Shaping a minibinder against a bacterial toxin

A phenylalanine near the end of a helix is the landmark of this site on a toxin from Gammaproteobacteria. Beside it, two target helices present a strip of nonpolar side chains bordered by acidic ones, which an 84-residue minibinder meets with its first and fourth helices. The structures and binding outcomes here are all computational predictions, and none has been measured.

Target sequence: MSRYRLAPAADQDIEAIATYTFETWGEQQTELYLDSLAKLFSTIAESPYLGRERKEIRSGIFSRNHQKHIIFYRVSEDWVEILRVLHHARDVEGAFE

Starting binder sequence: MSALDLFRKILREVFREGRDKNGNLDPDKAFDILIKVVEENEEVSEEFENELREVFEKEKKKGDPRVAIFKVALFVFRYLLSKQ

Backbone model:
Amino acid sequence: MSRYRLAPAADQDIEAIATYTFETWGEQQTELYLDSLAKLFSTIAESPYLGRERKEIRSGIFSRNHQKHIIFYRVSEDWVEILRVLHHARDVEGAFE
Amino acid sequence: MSALDLFRKILREVFREGRDKNGNLDPDKAFDILIKVVEENEEVSEEFENELREVFEKEKKKGDPRVAIFKVALFVFRYLLSKQ
């Protein structure tokens, strides 16, 4: 199964990442990173339970690391919802309030 | 096609194909390619195309045509997200 959906907050996270990457490293690095994120989301949807369950945040939330970011998601019967894409140094608990 | 998939496609097409024979970005060509890619995947009203052109011209005045094209692509991404 390779179905996933992006929550509105994850869409905003991705926009911010794309903007920062473009301003810092240019168009090629932006394309490569966005491609790698999209591929990872599909991989998560195929094997959603390989991620780490983050019960300390909330039961049912999972995470996977990707470069300098952590992908937070929730699993539904037929698809995965990507909840947040956060930088490792960011306060994770504050992102879920 | 998702908003992220269309955004990725736009960036790839405009920065790969929007170049002159010397490999330098041709921002007007890149903008035309952007419009074509969006039209292939979404209904594009004359009003929406005019909005994109206004963003493009405004951003070009800031001096970096690569940034101008990127900002138009971002505008499309935000638009698609707002449609839910």
């Amino acid at each position: 199964m390779s179905r996933y959906r992006l929550a509105p907050a994850a869409d905003q996270d991705i926009e911010a990442i794309a903007t920062y990457t473009f301003e810092t490293w240019g168009e090629q690095q932006t394309e490569l990173y966005l491609d790698s994120l999209a591929k990872l989301f599909s991989t998560i949807a195929e094997s959603p339970y390989l991620g780490r369950e983050r019960k300390e945040i909330r039961s049912g939330i999972f995470s996977r690391n990707h470069q300098k970011h952590i992908i937070f998601y929730r699993v539904s019967e037929d698809w995965v919802e990507i909840l947040r894409v956060l930088h490792h140094a960011r306060d994770v608990e504050g992102a879920f309030e | 096609m998702s908003a992220l998939d269309l955004f990725r496609k736009i960036l790839r097409e405009v920065f790969r194909e929007g170049r002159d024979k010397n490999g330098n970005l041709d921002p007007d060509k890149a903008f035309d390619i952007l419009i074509k890619v969006v039209e292939e995947n979404e209904e594009v009203s004359e009003e929406f195309e005019n909005e994109l052109r206004e963003v493009f011209e405004k951003e070009k005045k800031k001096g970096d045509p690569r940034v101008a094209i990127f900002k138009v692509a971002l505008f499309v991404f935000r638009y698609l997200l707002s449609k839910q």

Each variant is made from the template, the best design so far, and compared with it. Swaps always refer to the binder.

What does R8K+R66V do? Binder Arg8 lies against target Leu34 and Ala38 and forms a salt bridge with Asp35, while binder Arg66 pairs with target Glu27. The calculation strongly disfavors the variant and finds no reliable pose. Valine cannot keep the Glu27 salt bridge, a possible cause, though either swap could be responsible.

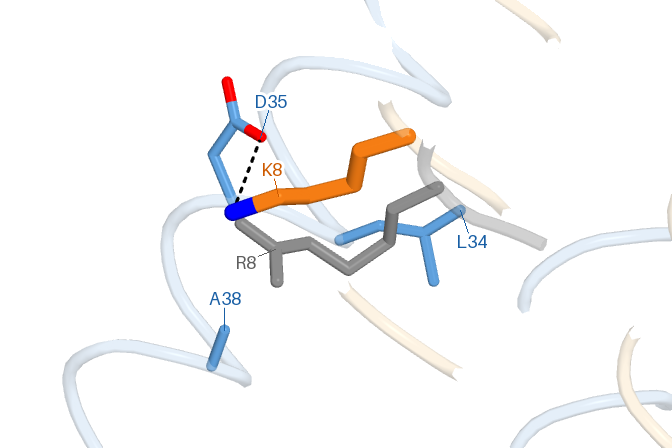
R8K beside target Leu34, Asp35 and Ala38, with the old side chain in gray, the new one in orange and target residues in blue. Only one of the repeated predictions is pictured each time, with dashes for its possible hydrogen bonds; the discussion ignores those that don't recur across predictions.

How does F70P fare? Binder Phe70, in the fourth helix, rests on target Ala18, Thr19 and the landmark Phe22. The swap is predicted to be severely damaging, and the binder's placement becomes uncertain. Proline removes the flat ring and a backbone hydrogen bond donor, so both packing and helix shape probably suffer.

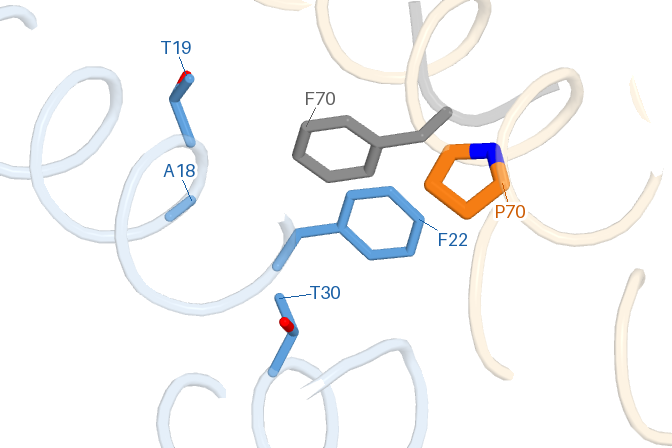
F70P with target Ala18, Thr19, Phe22 and Thr30.

What about R66L+F70K? These swaps replace the binder's arginine at target Glu27 and its ring over Ala18, Thr19 and Phe22. The variant comes out far behind in the prediction, without a dependable pose. Leucine cannot form a salt bridge, and lysine brings charge to a largely nonpolar patch; either might matter.

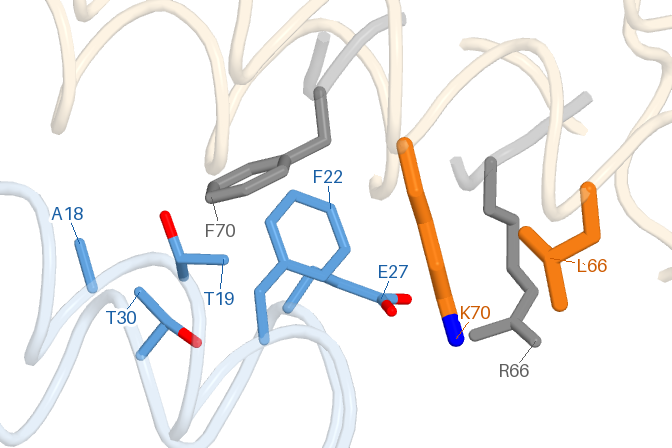
R66L+F70K with target Ala18, Thr19, Phe22, Glu27 and Thr30.

What follows from V67I+F70T? Binder Val67 and Phe70 both touch target Phe22. The pair is heavily disfavored by the calculation, and no convincing complex emerges. The slightly larger isoleucine seems unlikely to fill the space left when a ring becomes threonine.

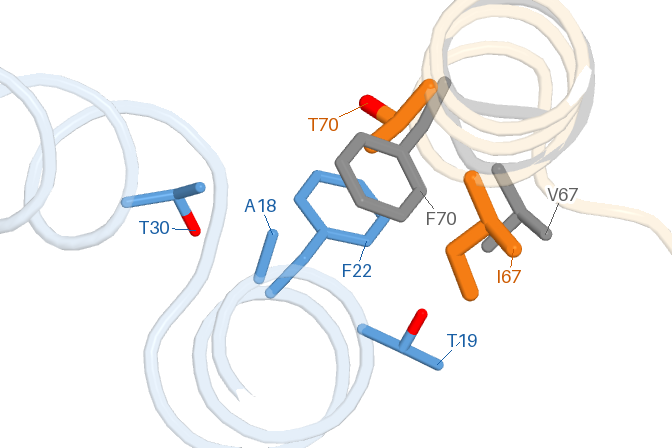
V67I+F70T with target Ala18, Thr19, Phe22 and Thr30.

How does F7V+R12A compare? In the binder's first helix, Phe7 leans on target Leu34 and Arg12 pairs with Asp35. The prediction puts this variant far behind and leaves its pose unresolved. Both side chains shrink, plausibly giving up nonpolar packing and charge attraction together.

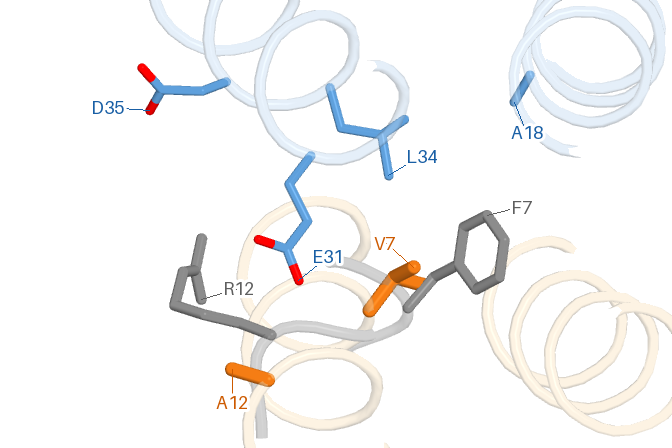
F7V+R12A with target Ala18, Glu31, Leu34 and Asp35.

What happens with F15L+L81R? Binder Phe15 contacts target Phe22 and Glu27, while binder Leu81 meets Asp11 at the other end of the site. The combination is predicted to be very damaging, with no trustworthy pose. Arginine near an aspartate looks attractive, but any benefit may be outweighed by the loss of the ring at 15 or the nonpolar side chain at 81.

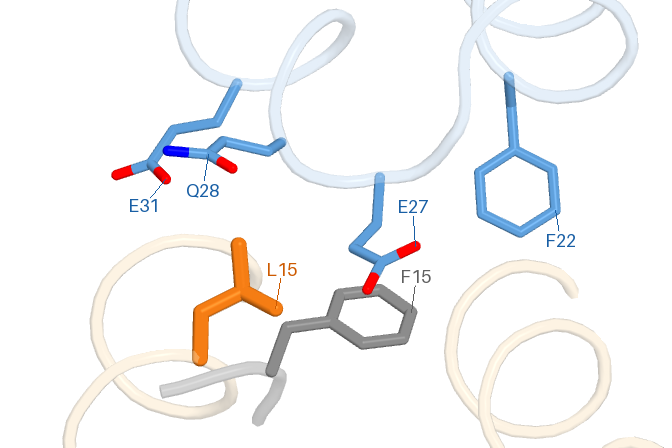
F15L with target Phe22, Glu27, Gln28 and Glu31.

And F15N+F70L? Both of these binder phenylalanines touch target Phe22. The calculation disfavors the variant by a wide margin and cannot place it with confidence. Removing both rings probably leaves Phe22 poorly covered, even though leucine is hydrophobic.

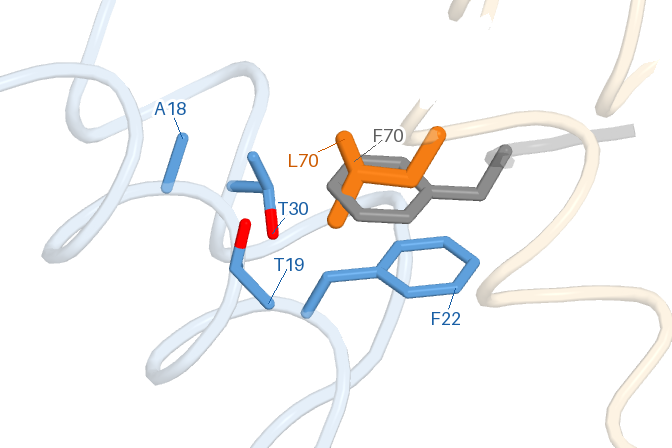
F70L with target Ala18, Thr19, Phe22 and Thr30.

What is the effect of F70Y+K71M? Binder Phe70 covers target Ala18, Thr19 and Phe22, whereas Lys71 has no lasting target contact. This variant comes out far behind in the prediction, again lacking a credible pose. Tyrosine's hydroxyl may crowd the patch, but the methionine could also be to blame.

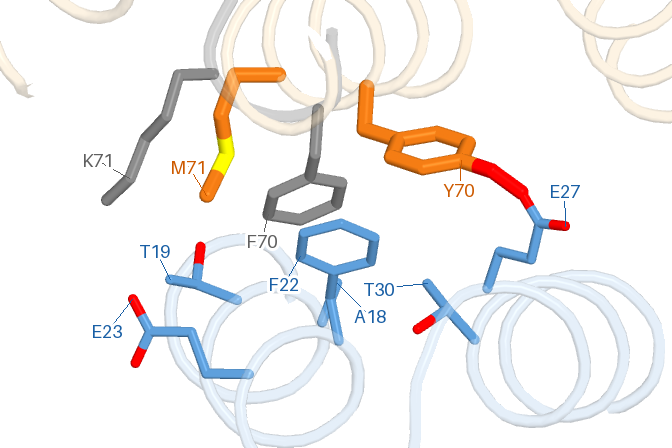
F70Y+K71M with target Ala18, Thr19, Phe22, Glu23, Glu27 and Thr30.

Where does F7L+F70H land? It replaces the binder ring on target Leu34 and the one on Ala18, Thr19 and Phe22. The pair is predicted to be tolerated, about level with the template, which stays in place. Leu7 still touches Leu34, His70 keeps Ala18 and Phe22 but loses Thr19, and binder Leu4 gains target Ala38. Taken together, the variants suggest that position 70 suits a flat ring no longer than phenylalanine's.

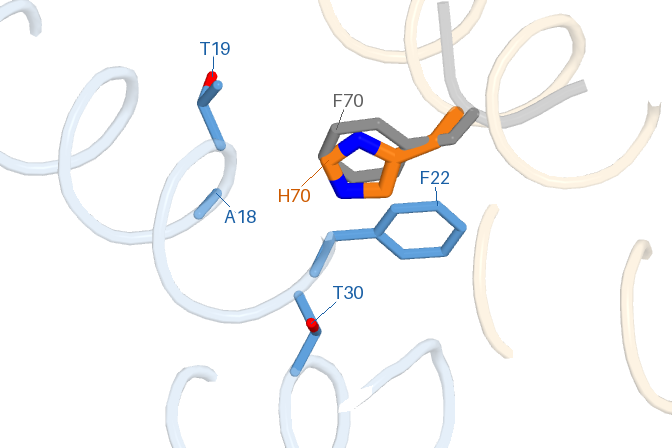
F70H with target Ala18, Thr19, Phe22 and Thr30.

What comes of D5R+R8P? Binder Asp5 has no regular target partner, while Arg8 touches Leu34 and Ala38 and pairs with Asp35. The calculation shows essentially no change, and the swaps are not kept. Arg5 grazes Ala38, and Pro8 sits against Glu31, Leu34 and Asp35 without a salt bridge. Binder Leu4, Leu11 and Phe77 gain contacts with target Ala38, Thr30 and Ile14, respectively, which may compensate. The Arg8 salt bridge thus appears dispensable here, hinting that R66V caused the earlier setback.

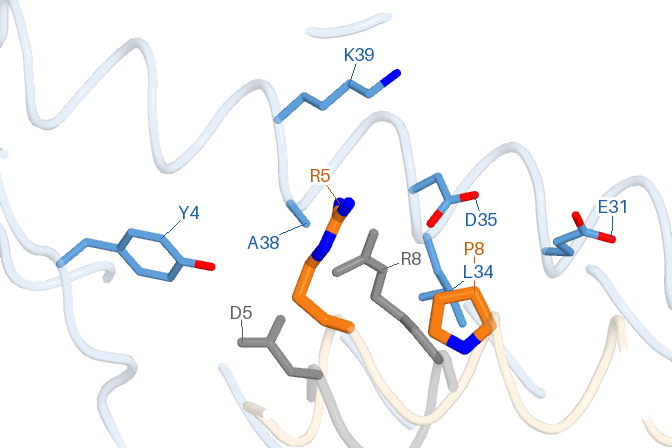
D5R+R8P with target Tyr4, Glu31, Leu34, Asp35, Ala38 and Lys39.

How does L4A+F77V perform? Binder Leu4 nestles among target Leu6, Ile14 and Phe41, and binder Phe77 lies against Glu15. The variant is sharply disfavored by the calculation and has no settled pose. Alanine probably leaves the hydrophobic pocket underfilled, although the smaller residue at 77 may contribute.

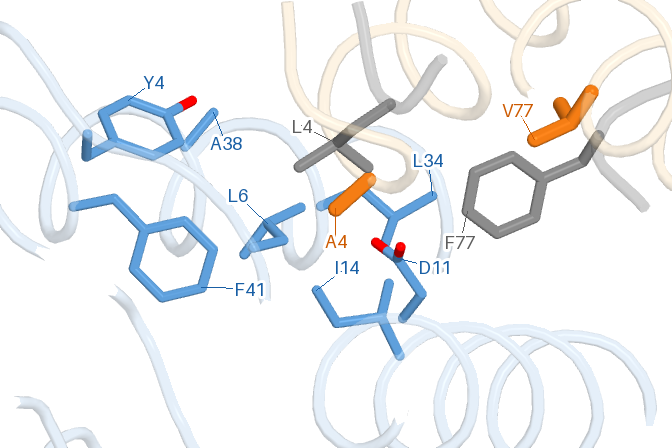
L4A+F77V laid onto the template's pose, with target Tyr4, Leu6, Asp11, Ile14, Leu34, Ala38 and Phe41.

What does R12Q do alone? Binder Arg12 forms a salt bridge with target Asp35. This single swap is predicted to be highly damaging, leaving no reliable complex. Glutamine is polar but neutral, so the result points to positive charge as the useful property here.

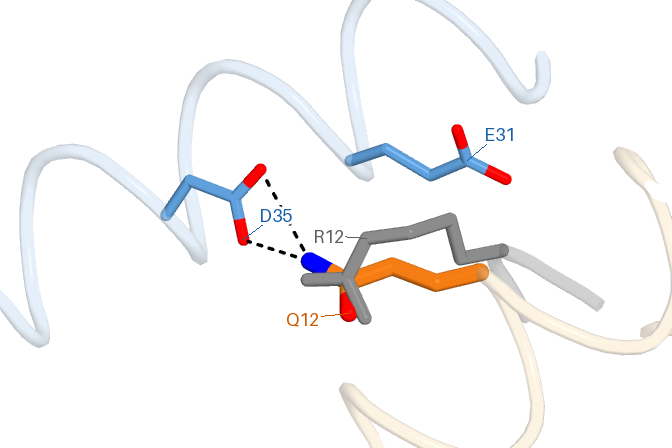
R12Q with target Glu31 and Asp35.

What about F15Y+F77I? Binder Phe15 touches target Phe22 and Glu27, and Phe77 touches Glu15. The variant comes out roughly even in the prediction, so the template is unchanged. Tyr15 keeps Glu27 but loses Phe22, and Ile77 keeps Glu15. Binder Ala3 now meets target Asp11, with a backbone hydrogen bond, and Leu4 reaches Leu34. These gains may offset the loss, and tyrosine preserves the ring that leucine and asparagine lacked at 15.

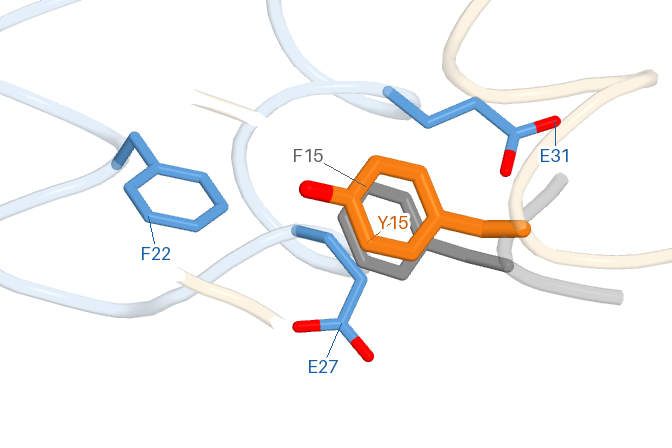
F15Y with target Phe22, Glu27 and Glu31.

How does L25V+L81V fare? Binder Leu25 sits in a loop with no persistent target contact, and Leu81 rests on target Asp11. The calculation strongly favors the variant, which becomes the template. Val25 still has no steady partner, Val81 still touches Asp11, and binder Leu4 picks up Ala38. The contacts do not explain so large a gain, and neither swap can be credited alone.

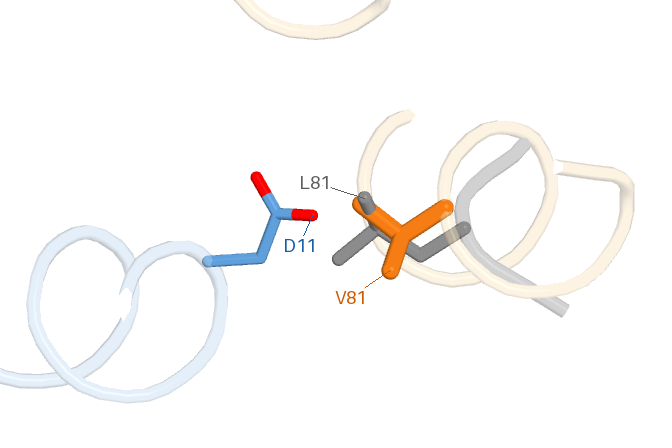
L81V with target Asp11.

What happens with D5Y+R12Y? In the new template, binder Asp5 just brushes target Tyr4, and Arg12 pairs with Asp35. The variant falls far behind in the prediction and is dropped. Tyr5 makes no consistent contact, while Tyr12 lies on Glu31 with no salt bridge. As with alanine and glutamine, the missing charge at 12 is a likely cause.

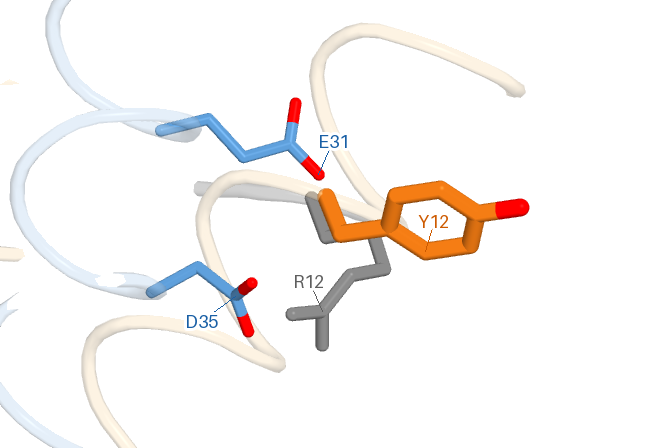
R12Y with target Glu31 and Asp35.

What does F77Y change? Binder Phe77 lies against target Glu15. The swap is predicted to be advantageous and is carried forward. Tyr77 keeps Glu15, adds packing on Asp11 and Ile14, and forms a hydrogen bond to Asp11, though binder Leu4 loses Ala38. The hydroxyl probably helps by giving the aspartate a partner while the ring keeps its packing role.

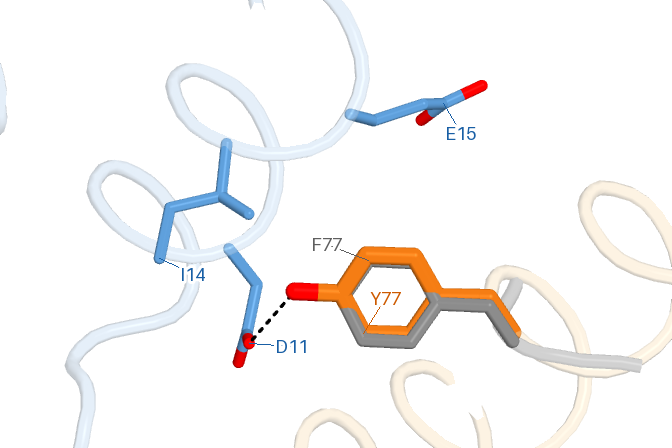
F77Y with target Asp11, Ile14 and Glu15.

How does L4F+R12K compare? Binder Leu4 contacts target Leu6, Ile14 and Phe41, while Arg12 in this template only skims Glu31 and Asp35. The variant comes out ahead in the prediction and becomes the template. Phe4 keeps leucine's partners and extends to Leu34 and Ala38, while Lys12 lies along Glu31 and forms a salt bridge with Asp35. A fuller pocket and a better placed charge may both help, but their shares cannot be separated.

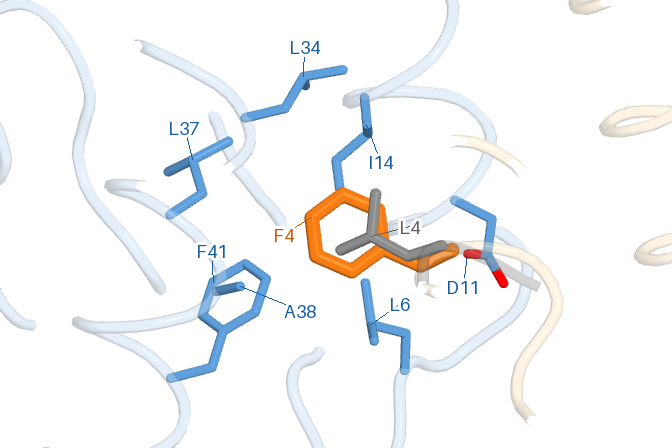
L4F with target Leu6, Asp11, Ile14, Leu34, Leu37, Ala38 and Phe41.

The best design overall carries L4F+R12K+L25V+F77Y+L81V. It comes out far ahead of the starting binder in the prediction, with a confidently modelled interface.

Final binder sequence: MSAFDLFRKILKEVFREGRDKNGNVDPDKAFDILIKVVEENEEVSEEFENELREVFEKEKKKGDPRVAIFKVALFVYRYLVSKQ

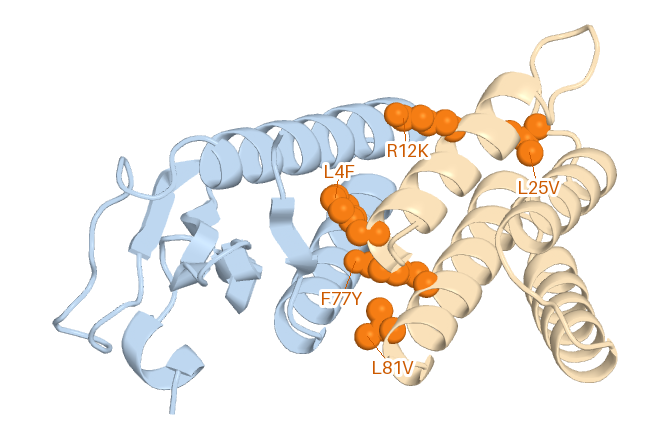
The whole final complex, with the target in pale blue, the binder in pale orange and side chains that differ from the start as orange spheres.

For this target, the predictions favor nonpolar packing bordered by partners for its acidic residues. Binder position 4 suits a large hydrophobic side chain in the pocket around target Leu6, Ile14 and Phe41, and position 7 takes phenylalanine or leucine against Leu34. Near target Phe22, rings are favored at binder positions 15 and 70, with phenylalanine the safest choice. Near target Asp11, tyrosine is favored at 77, and so is valine at 81, though it is tested only together with valine at 25.

The clearest predicted charge preference is for lysine or arginine at binder position 12, facing target Asp35. The best design also pairs binder Arg8 with Asp35, Arg16 with Glu31, Arg19 and Arg66 with Glu27, and Arg78 with Glu15, though none of these is tested alone. The calculations argue against a neutral residue at 12 or proline at 70 and, less directly, against shrinking position 4, replacing Arg66 with a nonpolar residue, or removing the rings around Phe22.